Client: The site has an arginine that forms salt bridges with both the binder's first helix and the loop after it. The target is an armadillo repeat-containing protein from a flowering plant: MRALAAHFNTLLFKRRPWNVQSRYFSSFNGKAADEASLEQEAERKIGWLLKLFFAGTATFVAYQFFPYMGDNLMHQSLSLLHVKDPLFKRMGASRLARFAIDDQRRMKIVEIGGAQELLNMLGSARDERTQKEALKALSTLSKSDEAVKALHNAGAISVIKSTPDTFEDAEIGAYKSNLLKRFQDLRYDISS

The starting design is a 64-residue minibinder: MTKEEKIFLAFFMVFNLAYQAVSMMYFAEEEAENEKDREEIYKKLRKYLKKQAEKSAEKFKKLQ

Predicted complex (target, then binder):
Amino acid sequence: MRALAAHFNTLLFKRRPWNVQSRYFSSFNGKAADEASLEQEAERKIGWLLKLFFAGTATFVAYQFFPYMGDNLMHQSLSLLHVKDPLFKRMGASRLARFAIDDQRRMKIVEIGGAQELLNMLGSARDERTQKEALKALSTLSKSDEAVKALHNAGAISVIKSTPDTFEDAEIGAYKSNLLKRFQDLRYDISS
Amino acid sequence: MTKEEKIFLAFFMVFNLAYQAVSMMYFAEEEAENEKDREEIYKKLRKYLKKQAEKSAEKFKKLQ
Repeated sequence: MRALAAHFNTLLFKRRPWNVQSRYFSSFNGKAADEASLEQEAERKIGWLLKLFFAGTATFVAYQFFPYMGDNLMHQSLSLLHVKDPLFKRMGASRLARFAIDDQRRMKIVEIGGAQELLNMLGSARDERTQKEALKALSTLSKSDEAVKALHNAGAISVIKSTPDTFEDAEIGAYKSNLLKRFQDLRYDISS
Repeated sequence: MTKEEKIFLAFFMVFNLAYQAVSMMYFAEEEAENEKDREEIYKKLRKYLKKQAEKSAEKFKKLQ
């Protein structure tokens, strides 16, 4: 089992995948024009069957794990917010926003600490792309009244107001205004 | 853990890493502004995913 995980990483990033297949091709040593055409056809058919087998196995495995993937993906997205590189923070916020399609999912994000972590992302952001991605995710969360309550309890209003407006990216101002309107609609004091 | 549970956990870990890699590649294509930026993003992704695979392997070894 240890070797499987290490080989997985090597296959994805370090070497051309499937170097095991080089034994079948035997490089140029085994290649003859007429003989090779029949072996190449058989190897192609075997390779196609192996692709179907892996595709079927991957589908079956995905189907068995699909009910558990949502929560795991949500936690992994949250962990990306802890990475120092803003690229990964933006990835995490983008995934959380895409996960937050209804009240139940928004509240799951809140339950695991997503509201605070998105606010930390916003407050620590040094570039407009990262600020916008955090505001977009917060705006998506704010569609649920209970999520707005959690954001208020985490101090969201002051963090949102301290985020600089920019004339070059009107979306930041729009997200800020929409968020503050949500707090105002729910009768939270936004004058601070 | 039983042998079957260890085998399922290993497949779950590999599948999760593969899904993460594909999802991050999709994001990288939307994020990149030019080819040089794209190469820099993929370098960061490879480093991150390698570290995640190493953590998963270490965690799996502790369960033995």

Consultant: That arginine is target R129, paired with binder E31 and E33. The binder's first helix runs along the site, while its second rests on target L80, L87 and F88. All structures and outcomes here are computed, with no measured affinities behind them. Each variant's mutations are made in the best binder so far, the baseline.

Client: How would binding shift with Y to M at position 26 and E to P at position 33?

Consultant: It is predicted to weaken. Position 26 has no steady contact either way, while P33 loses the salt bridge to target R129. Proline may also constrain the loop.

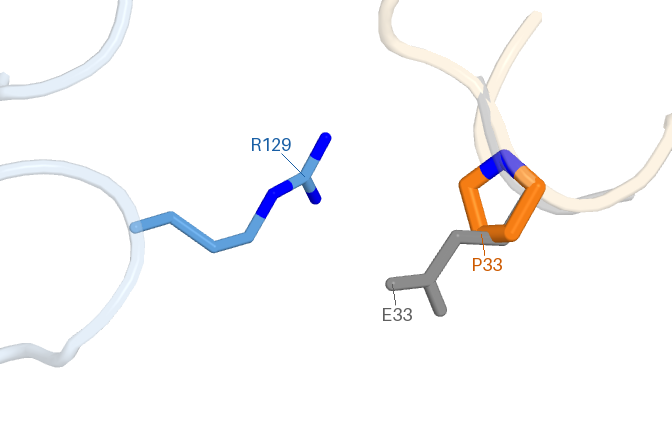
E to P at position 33 near target R129, with the old side chain gray, the new one orange and target residues blue. Only one of the repeated predictions is pictured each time, with dashes for its possible hydrogen bonds; the description keeps to bonds found in a majority of the models.

Client: Imagine F to R at position 15, L to K at 17, E to N at 30 and E to I at 33. How does affinity compare?

Consultant: Predicted affinity is far lower, and no reliable binding arrangement emerges. The baseline's F15 lies against target A62 and M69, a greasy spot probably unsuited to arginine. The glutamates pairing with target R98 and R129 also go, so the blame cannot be assigned.

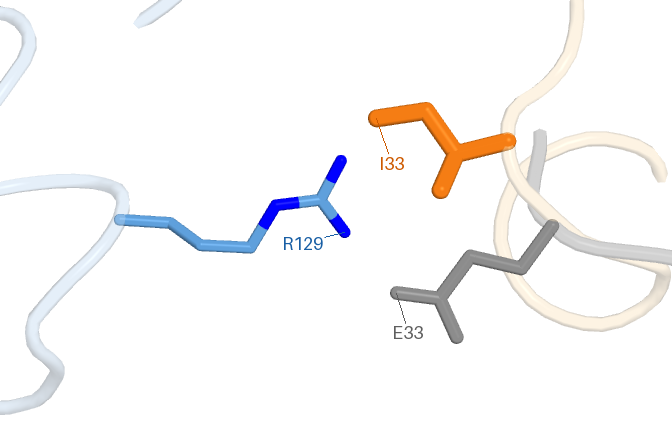
E to I at position 33, overlaid on the baseline pose near target R129.

Client: Do K to F at position 6 and N to M at 16 gain affinity?

Consultant: No, modelled affinity drops sharply, leaving the binder's placement uncertain. Binder K6 has no steady contact, but N16 hydrogen-bonds to target Q76, which methionine is poorly equipped to do.

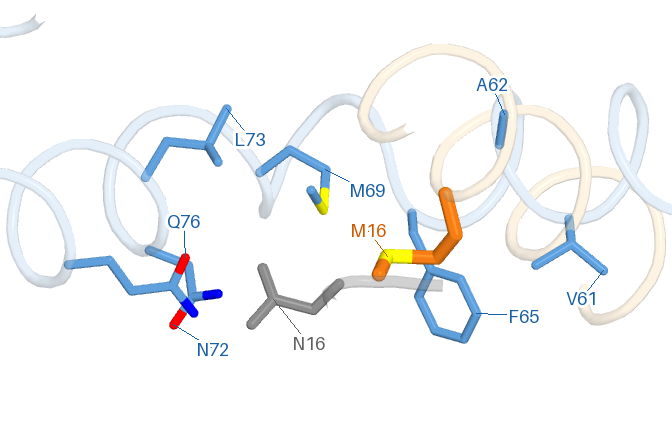
N to M at position 16, overlaid on the baseline pose near target M69, N72 and Q76.

Client: Any penalty from Q to M at position 20 and E to N at 33?

Consultant: None is predicted, and no bonus. M20 settles against target Q76, which Q20 only grazes. The salt bridge from position 33 goes, as does binder S23's hydrogen bond to target R95, so gains and losses may cancel.

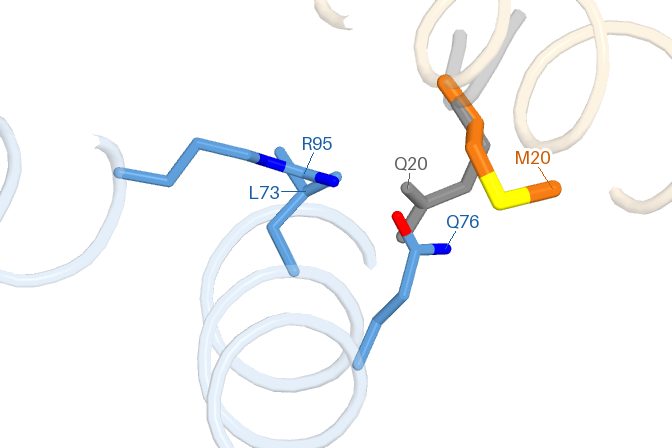
Q to M at position 20, with target L73, Q76 and R95.

Client: With F to Y at position 27 and Y to E at 48, does the variant retain, exceed or fall short of baseline binding?

Consultant: It falls far short in the prediction, and the binder shifts. Y27 keeps phenylalanine's contacts, but E48 loses target L80, and binder L45 loses target M91. I suspect the charge placed beside hydrophobic target F88, though neither mutation is isolated.

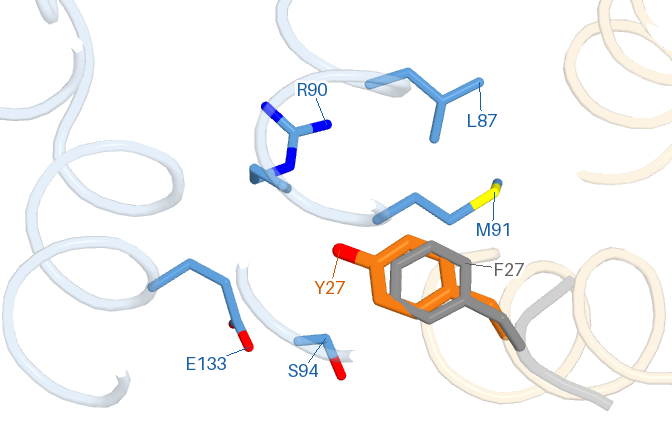
F to Y at position 27, with target L87, R90, M91 and S94.

Client: What happens with A to L at position 18, Q to W at 20, F to Q at 27 and L to W at 49?

Consultant: Binding would likely weaken. W20 spreads over target L73, Q76, L80 and R95, while Q27 trades much of phenylalanine's packing for a hydrogen bond to R95. The binder moves, and its F12 leaves target N72. Positions 18 and 49 make no steady contact, and no single cause stands out.

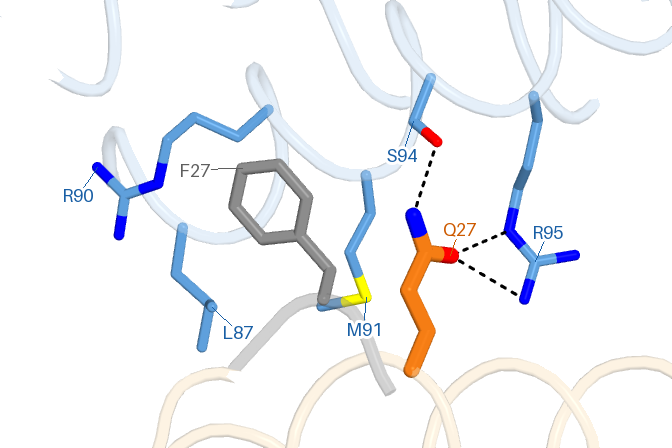
F to Q at position 27, with target M91, S94 and R95.

Client: Suppose the only differences are I to L at position 7 and I to V at 41?

Consultant: Expected affinity is lower. Position 7 stays off the interface, and the smaller V41 still meets target L87, perhaps less snugly. Binder F12 loses target N72.

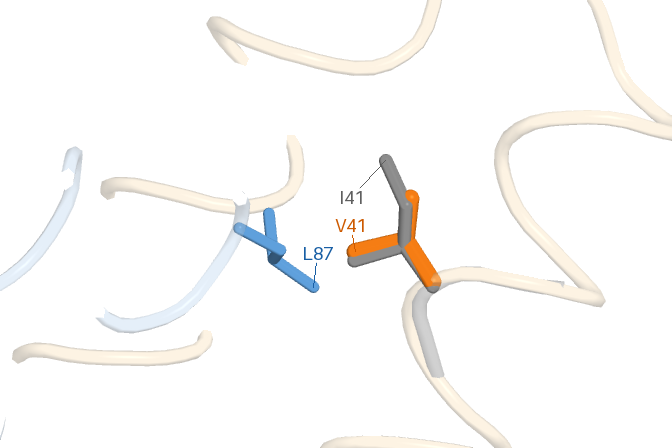
I to V at position 41, with target L87.

Client: Is I to L at position 41 alone a gain?

Consultant: No, it reduces predicted affinity. Leucine also reaches target L87, but the binder shifts. Together with the valine result, this suggests that isoleucine's particular shape fits best.

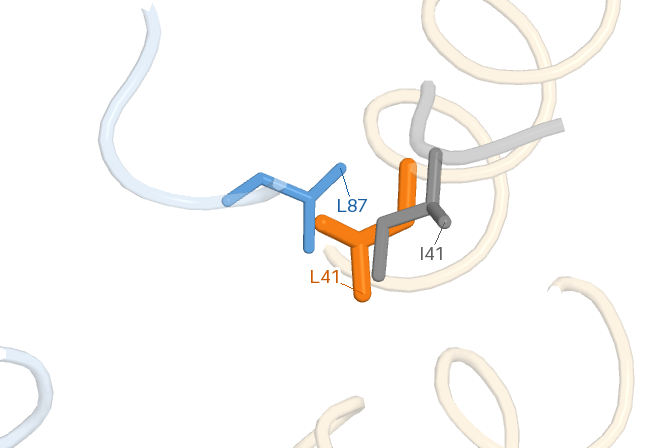
I to L at position 41, with target L87.

Client: Does S to W at position 23 carry a penalty?

Consultant: It brings a predicted bonus and becomes the baseline. Serine's hydrogen bond to target R95 gives way to a broad ring lying against target L80, M91 and R95, probably filling space serine leaves empty. The binder resettles, and its Y19 now hydrogen-bonds to R95.

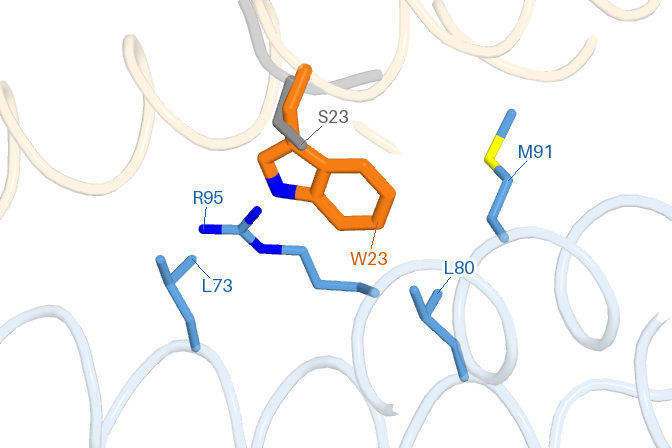
S to W at position 23, with target L80, M91 and R95.

Client: How do F to Q at position 27 and E to Q at 33 measure up?

Consultant: The variant exceeds the baseline's predicted binding, and both mutations carry forward. Q27 keeps target M91, gives up R90 and hydrogen-bonds to S94, while Q33 only brushes target R129. Binder W23 exchanges target M91 for L73 and a hydrogen bond to Q76, and Y19 loses its hold on target L73 and R95. Q27 also appears in a weaker variant, so its value may depend on its neighbours.

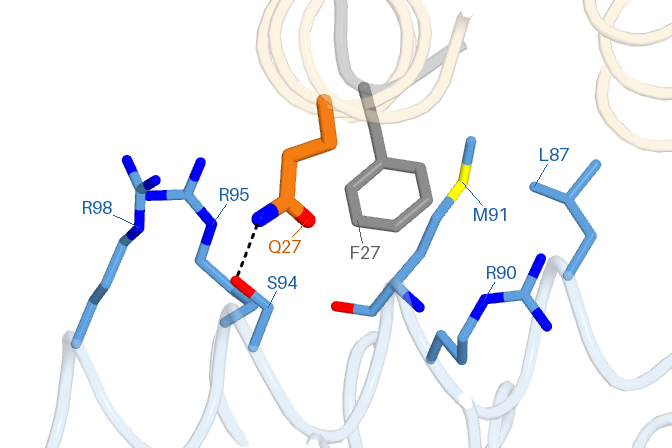
F to Q at position 27, with target R90, M91, S94 and R95.

Client: Would F to M at position 11 and D to E at 37 shift binding?

Consultant: The prediction hardly changes. M11 grazes target F65, and the longer E37 reaches target R129 for a salt bridge. However, the binder moves and W23 loses target L73, Q76 and L80, possibly offsetting those gains.

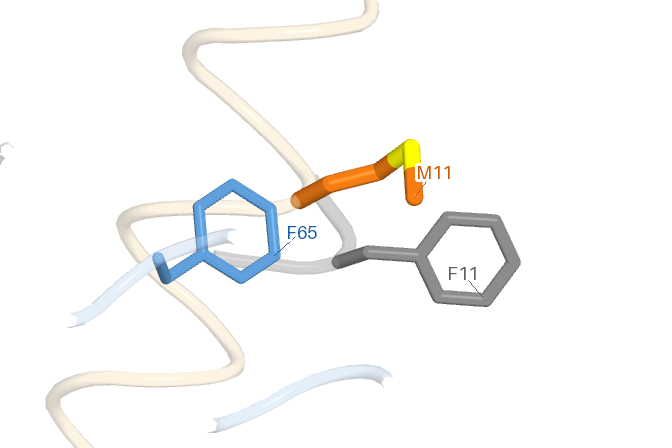
F to M at position 11, with target F65.

Client: Picture just N to L at position 16. How does that compare?

Consultant: Predicted affinity is much lower, with no dependable placement. In this baseline, N16 hydrogen-bonds to target N72, which leucine's side chain cannot do. With the methionine variant, that suggests this position needs a polar group.

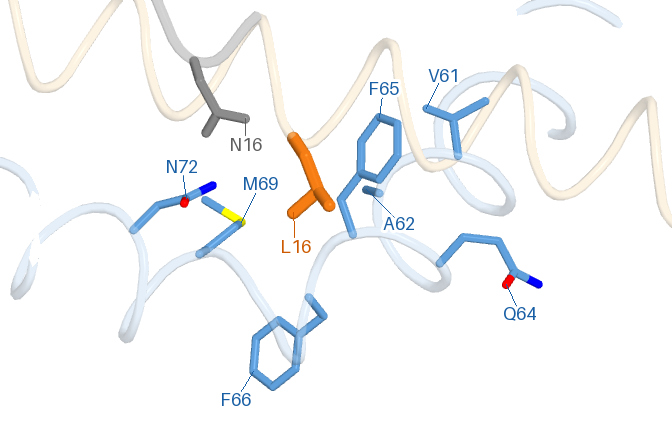
N to L at position 16, overlaid on the baseline pose near target F65, M69 and N72.

Client: Does Y to M at position 26 by itself improve affinity?

Consultant: No, computed affinity is about unchanged. Only glancing contacts with target R95 and R98 disappear. That points to proline as the earlier pair's problem, although the baseline differs.

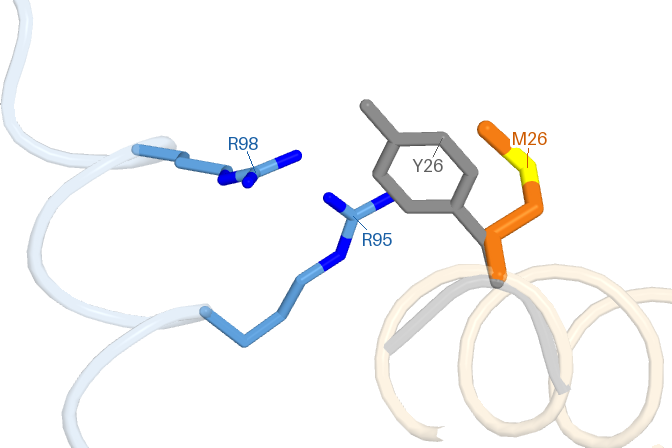
Y to M at position 26, with target R95 and R98.

Client: Is there a cost to N to S at position 34 and D to E at 37?

Consultant: Neither cost nor benefit is predicted. Position 34 stays clear of the target, and E37 again pairs with target R129. An exposed salt bridge may add little because water competes for both charges.

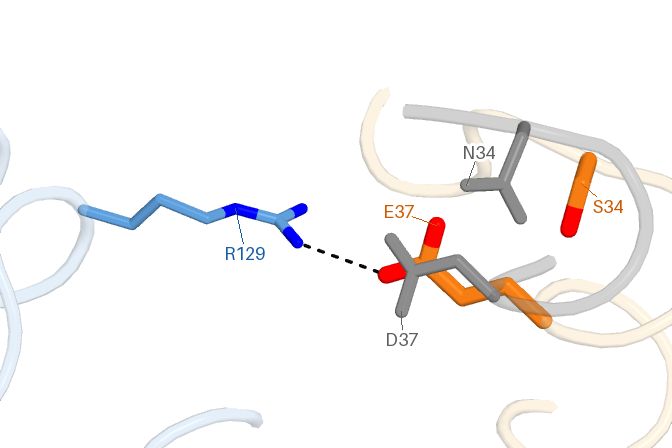
N to S at position 34 and D to E at 37, with target R129.

Client: Where does F to M at position 12 stand against the baseline?

Consultant: It retains the predicted binding. Methionine loses target Y68 but keeps F65, so a flexible hydrophobic side chain seems sufficient.

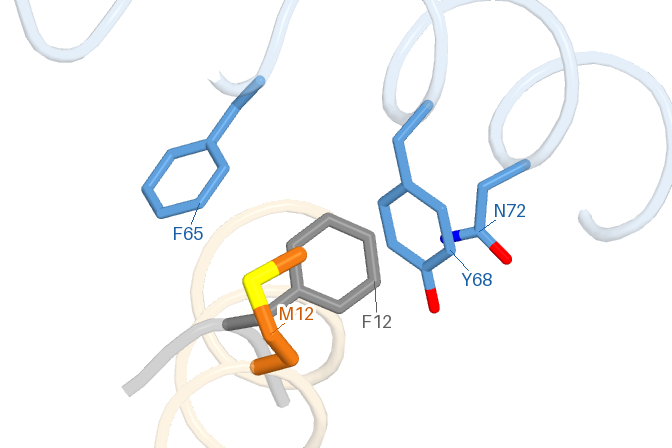
F to M at position 12, with target F65, Y68 and N72.

Client: How does binding respond to E to L at position 31 and K to S at 44?

Consultant: It is expected to weaken greatly. Position 31 loses its salt bridges to target R90 and R129, and position 44 its bridge to target D85. Both leave target L87, and the binder shifts. These charged residues probably act as anchors, though their separate contributions are unknown.

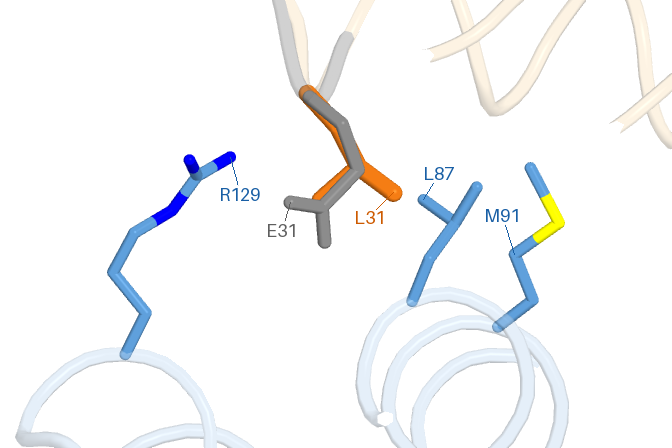
E to L at position 31, with target L87, M91 and R129.

Client: Imagine F to M at position 11, N to K at 16, Q to N at 20 and L to I at 45. How does affinity compare?

Consultant: Predicted affinity is higher, and the mutations are kept. K16 preserves the hydrogen bond to target N72, lies along M69 and adds a backbone-mediated bond with Q76. N20 hydrogen-bonds to target R95, M11 meets target F65, and I45 reaches target M91. Binder F8, F12 and F15 gain packing, while W23 loses target L73, Q76 and L80. No one mutation can take the credit.

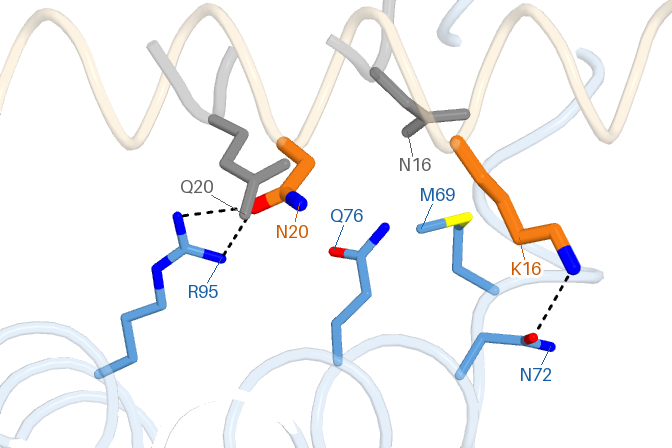
N to K at position 16 and Q to N at 20, with target M69, N72, Q76 and R95.

Client: Which design comes out best overall?

Consultant: That variant, with a confidently modelled interface and far better predicted binding than the start: MTKEEKIFLAMFMVFKLAYNAVWMMYQAEEEAQNEKDREEIYKKIRKYLKKQAEKSAEKFKKLQ

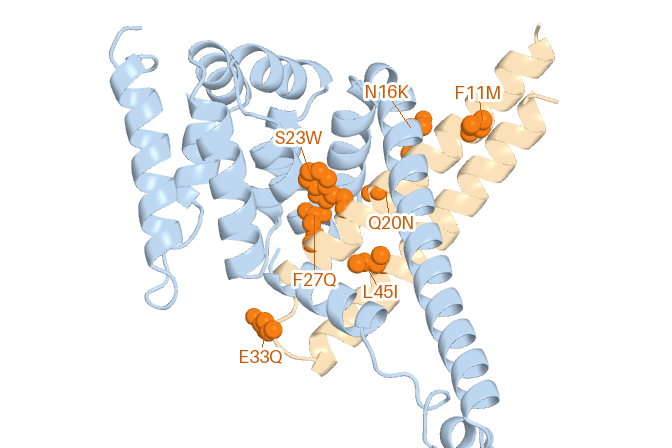
The final complex, with the target pale blue, the binder pale orange and side chains that differ from the start as orange spheres.

Client: What does this target want from a binder?

Consultant: The predictions favor hydrophobic side chains at binder positions 8, 11, 12 and 15, covering the target patch around F65, Y68 and M69. In the middle, they favor a hydrogen-bonding residue at 16 for target N72, tryptophan at 23 against target R95, and, in that setting, polar N20 and Q27.

Further along, binder I41, I45 and Y48 cover target L87, M91, L80 and F88. Binder E31 pairs with target R90 and R129, E30 with target R98, and K44 with target D85. Extra salt bridges from 33 or 37 appear dispensable.

The predictions argue against purely hydrophobic residues at 16, reshaping I41, and removing the charges at 31 and 44 together. Less certainly, they disfavor proline at 33 and charges at 15 or 48.